# Mutating an antibody Fv against a PF09413 family protein

The target was a PF09413 family protein from Bacteroidota, or possibly one domain of it.

Target sequence: MKTVTLTYCKNGIEAHRIQAVLEEQGILSILQNENMTQLMPIPGFEIPILVDEKDLEQAKTILRDLFPEKMIGDESINYF

Its site comprised a helical stretch from I13 to E24, the loop residues K10 and N11, and a second patch from D65 to I72. The binder was an antibody Fv.

Starting design: VH: QVQLQQSGTELKKPGASVKISCKATGYTFTKSFMEWIKQRPGHGLEWIGEIMAYKGLTNYNENFKGKATFTANTSSNTVYMQLSSLTSEDSAVYYCAREKAYIRLAYWGQGTLVTVSA VL: DIVMTQSQKFMSTSVGDRVSVTCKASQNIYNYLAWYQEKPGQSPKTLIYSASNRFSGVPDRFTGSASGTDFTLTITNVQSEDLAEYFCQQGYDDTLTFGGGTKLEIK

The predicted pose of the binder on its target:
């Protein structure tokens, strides 16, 4: 089904920590461009976490509770 | 029920190395991080670093780079920490602790006493 | 590194009292603060996570609260088994850091 961006992570440690939490809550996620970031770290470049659109609101609730800084700033501006 | 069983007490001489094991039992394999913590009287608790065995991801406290090395054996659900070039400053109780969902140090091992003396 | 300061190293109280253990972060850590209890001869145990949520099995006389970078563990109706060292821990940064601990003595 359609995947949507949940949030952005500064590095692989943060990305995998959030992904592990989502998985323990039954939410599948995809780390976009992780291989490129690991191979060629680019300062300021972030790793998007994608979820199924149907899971987005549940995933946002998890972030709001457990990673609240990821919910500051909004859902409207993404750098593609 | 999650349990973390650490290897037993170690008595070592300065300059030696030691390898501490932490075996997880009673859970379904997960991608969560395993943390390592040092406790010395008068110095409180110090975070050494963490390992996520599934991907081999490690993150070390800068103060322990070159001192501590993490490895894992995923088939036995065991992680290891090796401490090199031991000095008396390495005498401490060392804990492993497992991250669960929203809790960084949810489950703690029983601790491993390492004593370094000449 | 984010410094976590527990300004009181020792506190003395009596059964039935109310006591507050404080912890101050050197920068904003949002709700990435946990409280641990270490009883003599035992491994540390989680009391509070995400600043204010009780871990499973923790009595409701333990509460966590936050105001900016000031965090508080409050114990009401103190019991003799509450004799322990209490420490805070931040998990906001890539490097976890702990407060220096507060030893609670029960008279």

All structures and outcomes here were computed, and none was tested experimentally. Numbering is sequential along each chain, and residues without a heavy-chain or light-chain label belong to the target. Each design was made from the best so far, called the reference, and compared with it.

## The borders of the site

Binding after heavy-chain L57→M + light-chain N31→Y was predicted to be worse than that of the reference, the starting design. The leucine in CDR-H2 had packed against I13 and H16, while the asparagine in CDR-L1 had hydrogen-bonded to the D65 backbone and touched P68. No reliable pose emerged, so the new contacts were unknown.

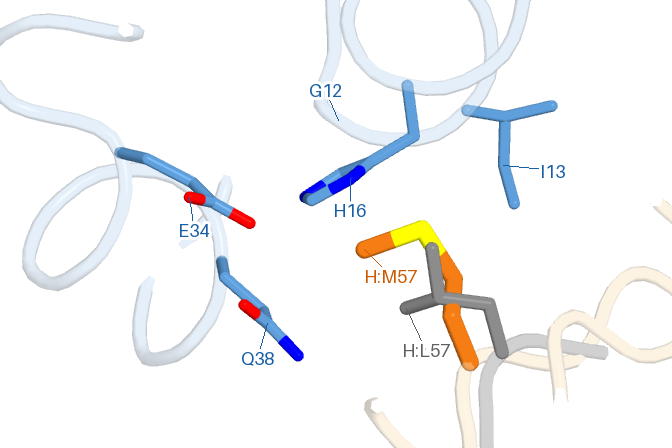
Heavy-chain L57→M near target I13 and H16, with the old side chain gray, the new one orange and target residues blue. Dashes in these pictures mark polar contacts in a single prediction; a bond that most other predictions lack is treated as absent in the text.

Heavy-chain T30→N left predicted affinity about level. This CDR-H1 threonine had only grazed E24, and asparagine made no lasting contact, so little seemed to be at stake. The mutation was not kept.

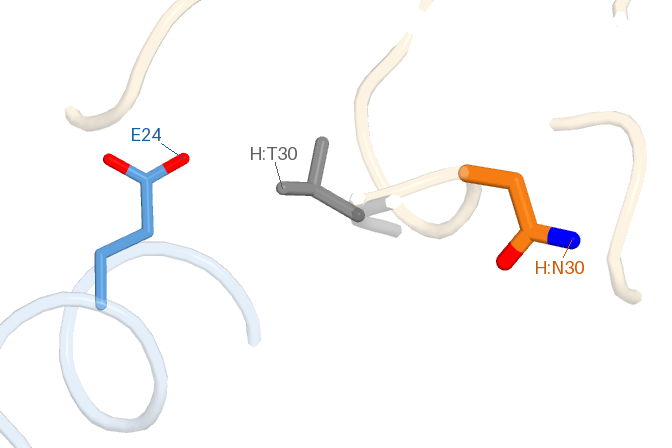
Heavy-chain T30→N beside target E24.

The light-chain S50→Y design looked like a worse binder in the prediction. The CDR-L2 serine had just brushed L66. A bulky ring may not have fitted there, but the pose was too uncertain to tell.

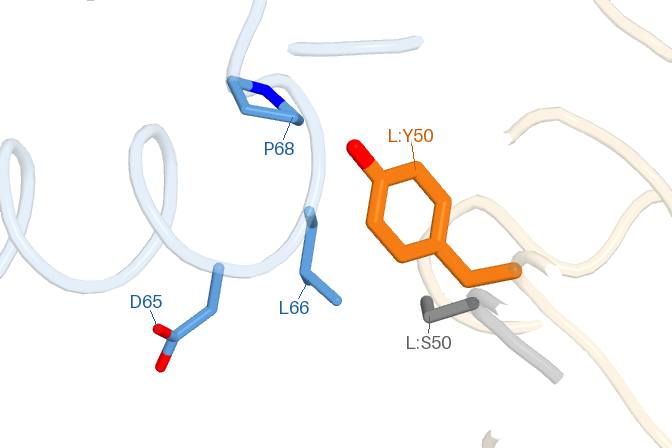
Light-chain S50→Y with target D65, L66 and P68.

## Around target F67 and E69

Predicted binding strength for light-chain Y32→H was higher, and this design became the reference. The CDR-L1 tyrosine had lain against F67, P68 and E69, hydrogen-bonding to E69. Histidine gave up P68 but kept the rest. Its smaller polar ring perhaps sat more comfortably while still serving both the phenyl group and the carboxylate.

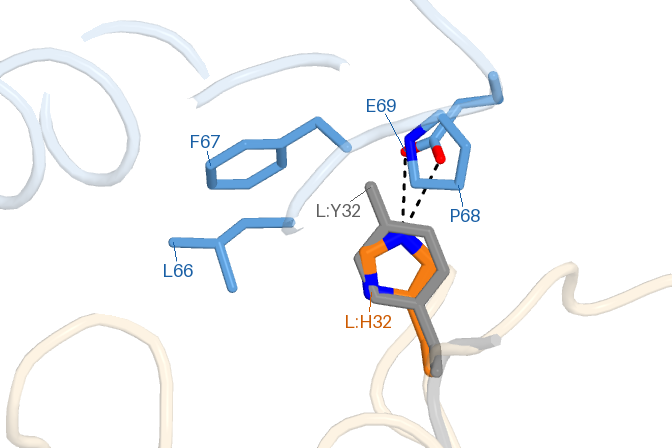
Light-chain Y32→H with target F67, P68 and E69.

With heavy-chain Y102→V + light-chain H32→N, computed affinity was lower. In CDR-H3, valine touched L66 and F67 where tyrosine had touched R17 and F67. Asparagine preserved the hydrogen bond to E69 but lost histidine's packing, which may have mattered. A new hydrogen bond from heavy-chain S32 to E24 did not compensate.

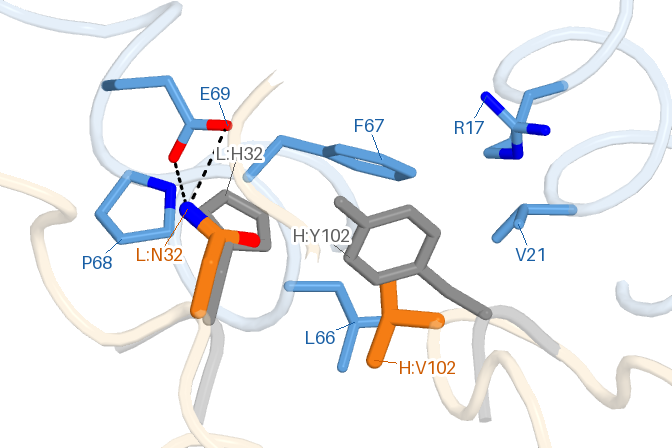
Heavy-chain Y102→V + light-chain H32→N among target R17, L66, F67 and E69.

## Target R17 and its surroundings

Introducing heavy-chain E99→G + heavy-chain R104→I was predicted to weaken binding. Both original CDR-H3 residues had packed against R17, and the glutamate had formed a salt bridge with it. Neither replacement held any contact. Removing the arginine's like charge might seem helpful, but any benefit was apparently outweighed by the lost bridge and packing.

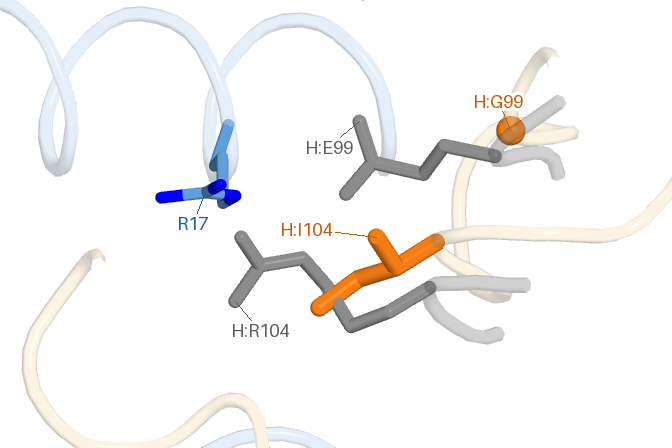
Heavy-chain E99→G + heavy-chain R104→I around target R17.

Binding after heavy-chain Y27→M + light-chain D94→W was modelled as far worse. Neither heavy-chain residue engaged the target. The CDR-L3 aspartate, however, had formed a salt bridge with K10 and a hydrogen bond with N11, which tryptophan exchanged for packing on E14, R17 and F67. Losing those polar partners was the likelier cause, although the methionine could have acted indirectly.

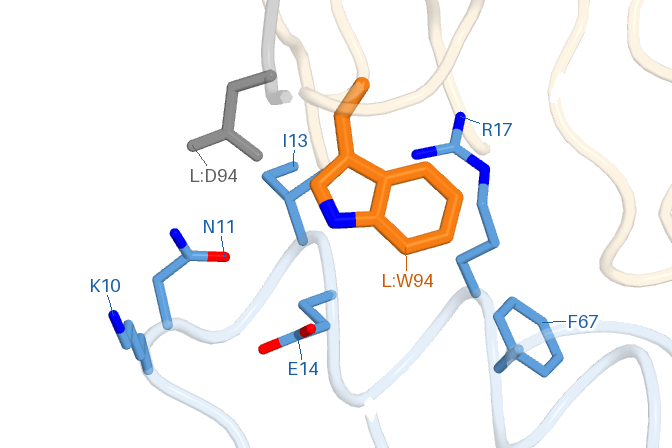
Light-chain D94→W with target K10, N11, E14, R17 and F67.

Heavy-chain R104→W + light-chain H32→Y sent predicted affinity sharply down. Tryptophan scarcely reached R17, against which arginine had packed. The restored tyrosine matched histidine's contacts with F67 and E69, though it had fared less well earlier. Both mutations may have contributed, and the contacts did not explain so large a drop.

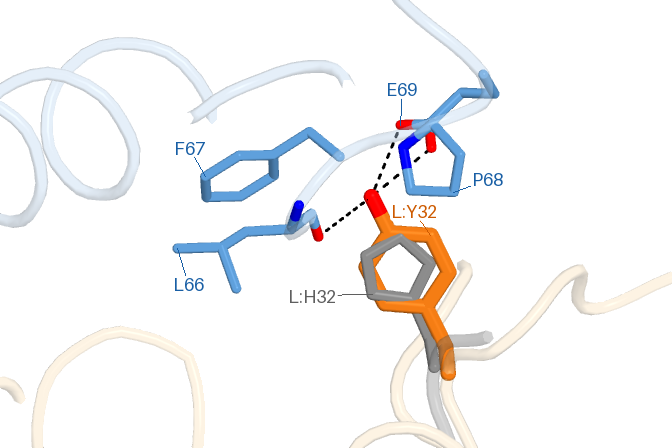
Light-chain H32→Y with target F67, P68 and E69.

## CDR-H2 and the face bearing target I13 and H16

The heavy-chain K55→G + light-chain N31→D design looked like a weaker binder in the model. Glycine removed the lysine's packing against H16. Aspartate only skimmed D65 and P68, losing asparagine's hydrogen bond to the D65 backbone. It lacks the amide's donor group and brought negative charge near an acidic residue, so either mutation could have been costly.

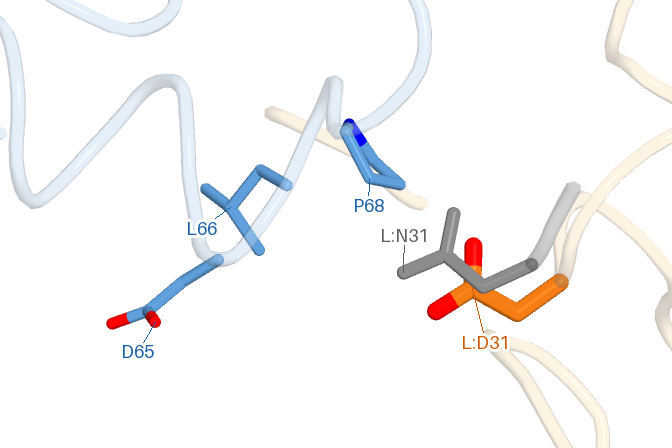
Light-chain N31→D with target D65, L66 and P68.

Computed binding strength for heavy-chain E50→D + heavy-chain L57→Y was below that of the reference. The shorter acid still formed a salt bridge with R17. Tyrosine expanded leucine's H16 contact to include G12, I13 and Q38, and hydrogen-bonded to E34 and Q38. These gains did not account for the result: a broader footprint need not mean a better fit.

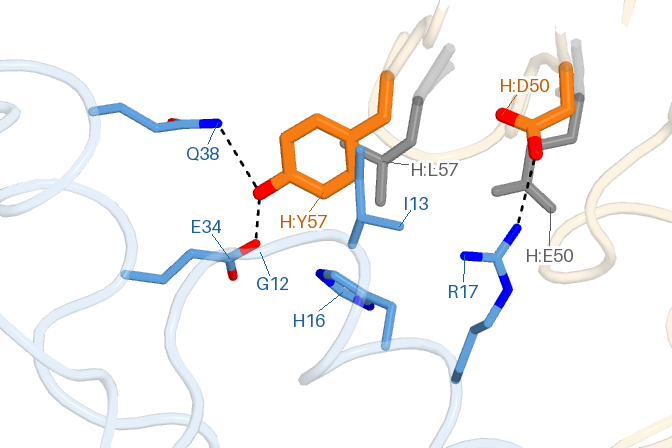
Heavy-chain E50→D + heavy-chain L57→Y with target I13, H16, R17, E34 and Q38.

For heavy-chain F33→Q, predicted affinity was lower. The CDR-H1 phenylalanine had packed against I13 and R17, whereas glutamine reached only I13. Neighbors shifted too: heavy-chain L57 traded H16 for G12, heavy-chain E50 replaced heavy-chain N59 against I13, and heavy-chain Y102 lost F67. The ring probably both supported the arginine and helped organize the surrounding interface.

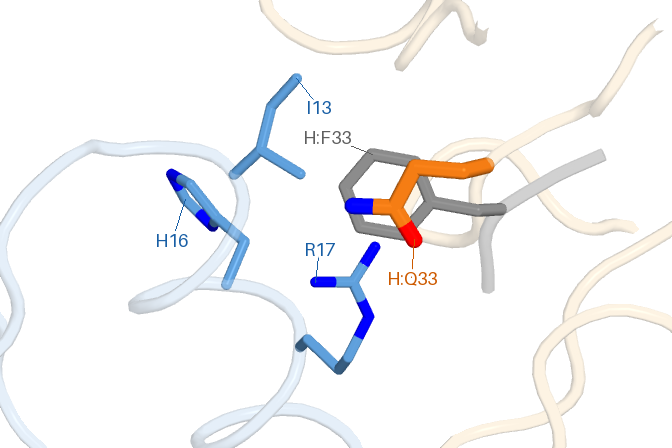
Heavy-chain F33→Q with target I13, H16 and R17.

## The patch from target P68 to I72

Introducing heavy-chain K100→V + light-chain Y30→W was expected to strengthen binding, and both mutations entered the reference. Valine, like lysine, only grazed E24. Tryptophan retained tyrosine's packing on E69 and I72 and added P68, while light-chain D94 gained contact with I13. A broad ring against proline was a plausible source of the gain, but neither mutation was tested alone.

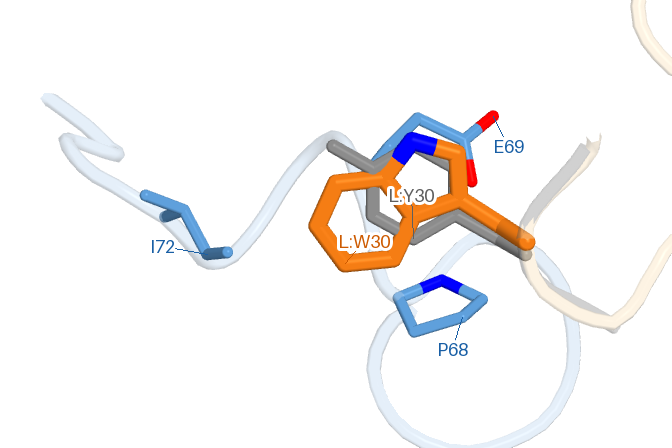
Light-chain Y30→W with target P68, E69 and I72.

Binding after heavy-chain T58→M + light-chain W30→K was predicted to be much worse. Methionine merely brushed I13, as threonine had, and heavy-chain L57 lost its hold on that residue. Lysine gave up I72 and hardly met P68 or E69, forming no salt bridge. This suggested that the patch favored a wide aromatic surface over a complementary charge.

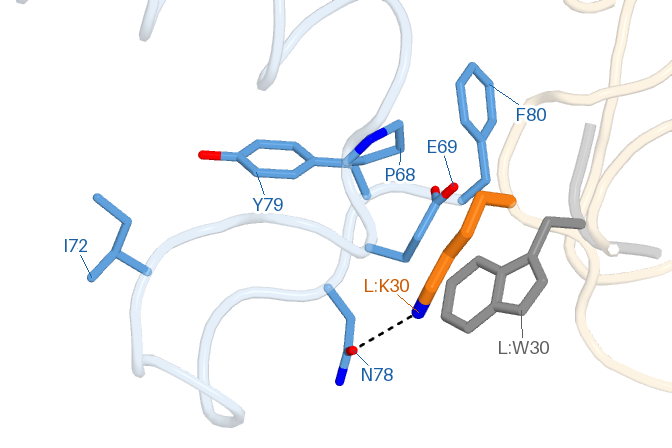
Light-chain W30→K with target P68, E69 and I72.

## Along the helix from target I13 to E23

Heavy-chain L57→F + light-chain D94→G moved computed affinity down. Phenylalanine packed against I13 and H16 just as leucine had. Glycine, though, surrendered the salt bridge to K10, the hydrogen bond to N11 and the packing on I13. This again pointed to the aspartate, without isolating it.

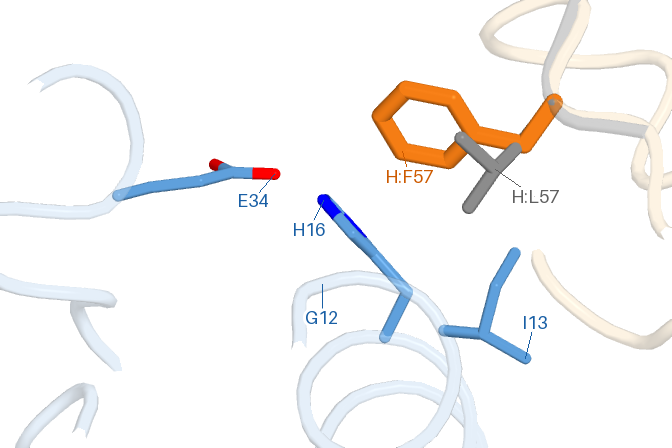
Heavy-chain L57→F with target G12, I13 and H16.

The heavy-chain K31→Y + heavy-chain L57→G design looked like a far poorer binder in the prediction. Tyrosine replaced lysine's salt bridge to E23 with a backbone hydrogen bond and packing along H16, Q19, A20 and E23. Heavy-chain F29 and T30 also gained contacts. However, glycine abandoned I13 and H16, heavy-chain K55 lost H16, and heavy-chain E35 lost its salt bridge to R17. The new packing seemingly could not repay these losses.

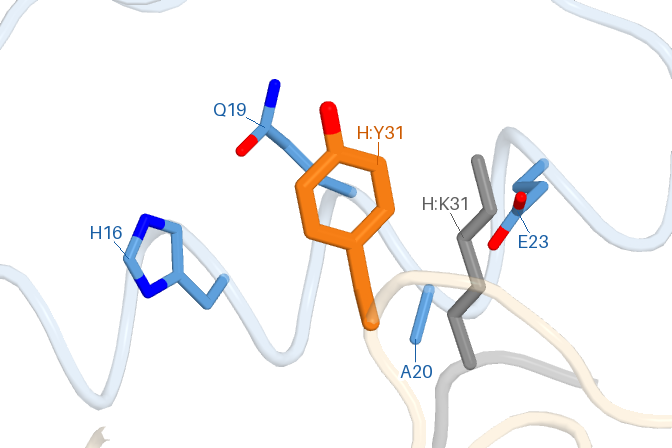
Heavy-chain K31→Y with target H16, Q19, A20 and E23.

## Across the site, from target E69 to E24

Modelled binding strength for light-chain H32→N, this time alone, was lower. Asparagine again kept the hydrogen bond to E69 without packing on F67 or E69. Elsewhere, heavy-chain L57 lost I13 and heavy-chain Y102 lost R17, while heavy-chain K31 gained packing on E23. The hydrogen bond by itself appeared insufficient, with a compact ring suiting the position best.

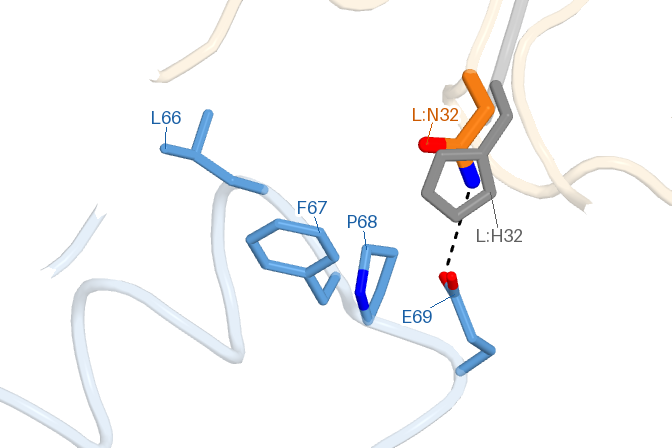
Light-chain H32→N with target F67, P68 and E69.

With heavy-chain S32→R + light-chain Y92→N, expected affinity fell. Serine had only brushed A20, whereas arginine packed against it and formed a salt bridge with E23. Asparagine lost the CDR-L3 tyrosine's packing on E69, and heavy-chain Y102 lost R17 and F67. The added bridge may have been worth less than the aromatic contacts.

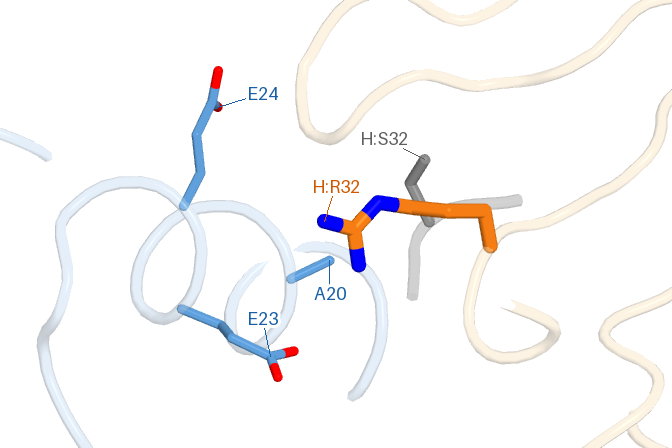
Heavy-chain S32→R with target A20, E23 and E24.

Introducing heavy-chain G56→S + heavy-chain Y102→G was predicted to improve binding, and both were kept. Neither glycine nor serine at heavy-chain 56 engaged the target. The tyrosine had packed against R17, L66 and F67, while its replacement only grazed V21, E24 and L66. Meanwhile, heavy-chain F29 gained packing on E24 and heavy-chain K31 on E23. Removing the ring may have let CDR-H1 settle closer, although an indirect effect of serine remained possible.

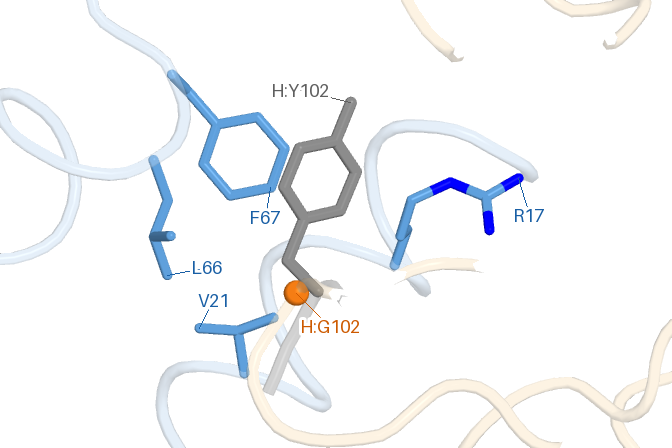
Heavy-chain Y102→G with target R17, V21, L66 and F67.

## The whole interface

That last design was the best overall. It carried heavy-chain G56→S + K100→V + Y102→G and light-chain Y30→W + Y32→H. Its interface was modelled with confidence, and its predicted binding was far better than that of the starting design.

Final design: VH: QVQLQQSGTELKKPGASVKISCKATGYTFTKSFMEWIKQRPGHGLEWIGEIMAYKSLTNYNENFKGKATFTANTSSNTVYMQLSSLTSEDSAVYYCAREVAGIRLAYWGQGTLVTVSA VL: DIVMTQSQKFMSTSVGDRVSVTCKASQNIWNHLAWYQEKPGQSPKTLIYSASNRFSGVPDRFTGSASGTDFTLTITNVQSEDLAEYFCQQGYDDTLTFGGGTKLEIK

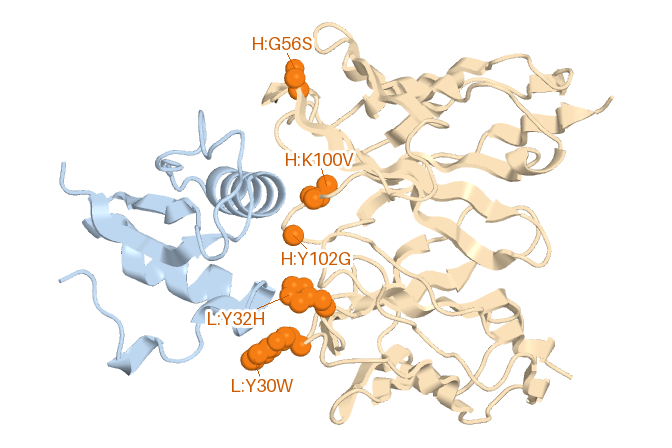
The final complex, with the target pale blue, the binder pale orange and side chains that differ from the start as orange spheres.

Along the target helix, the predictions favored surrounding R17 with the glutamates at heavy-chain 35, 50 and 99 and the ring of heavy-chain F33, while retaining heavy-chain R104 despite its charge. They favored heavy-chain M52, K55 and L57 against H16. At the ends, opposite charges were preferred: light-chain D94 for K10, also bonding to N11, and heavy-chain K31 for E23.

On the second patch, they favored a broad aromatic at light-chain 30, a backbone hydrogen-bond donor at light-chain 31, a compact polar ring at light-chain 32 and tyrosine at light-chain 92. Heavy-chain 102 did not appear to need a large side chain.

The predictions argued against trading salt bridges for bulk, replacing the rings at heavy-chain 33 or light-chain 30 and 32 with non-aromatic polar groups, and placing tyrosine at light-chain 50. Many of these preferences came from paired mutations, so the firmest were those tested alone: histidine at light-chain 32, phenylalanine over glutamine at heavy-chain 33, and serine over tyrosine at light-chain 50.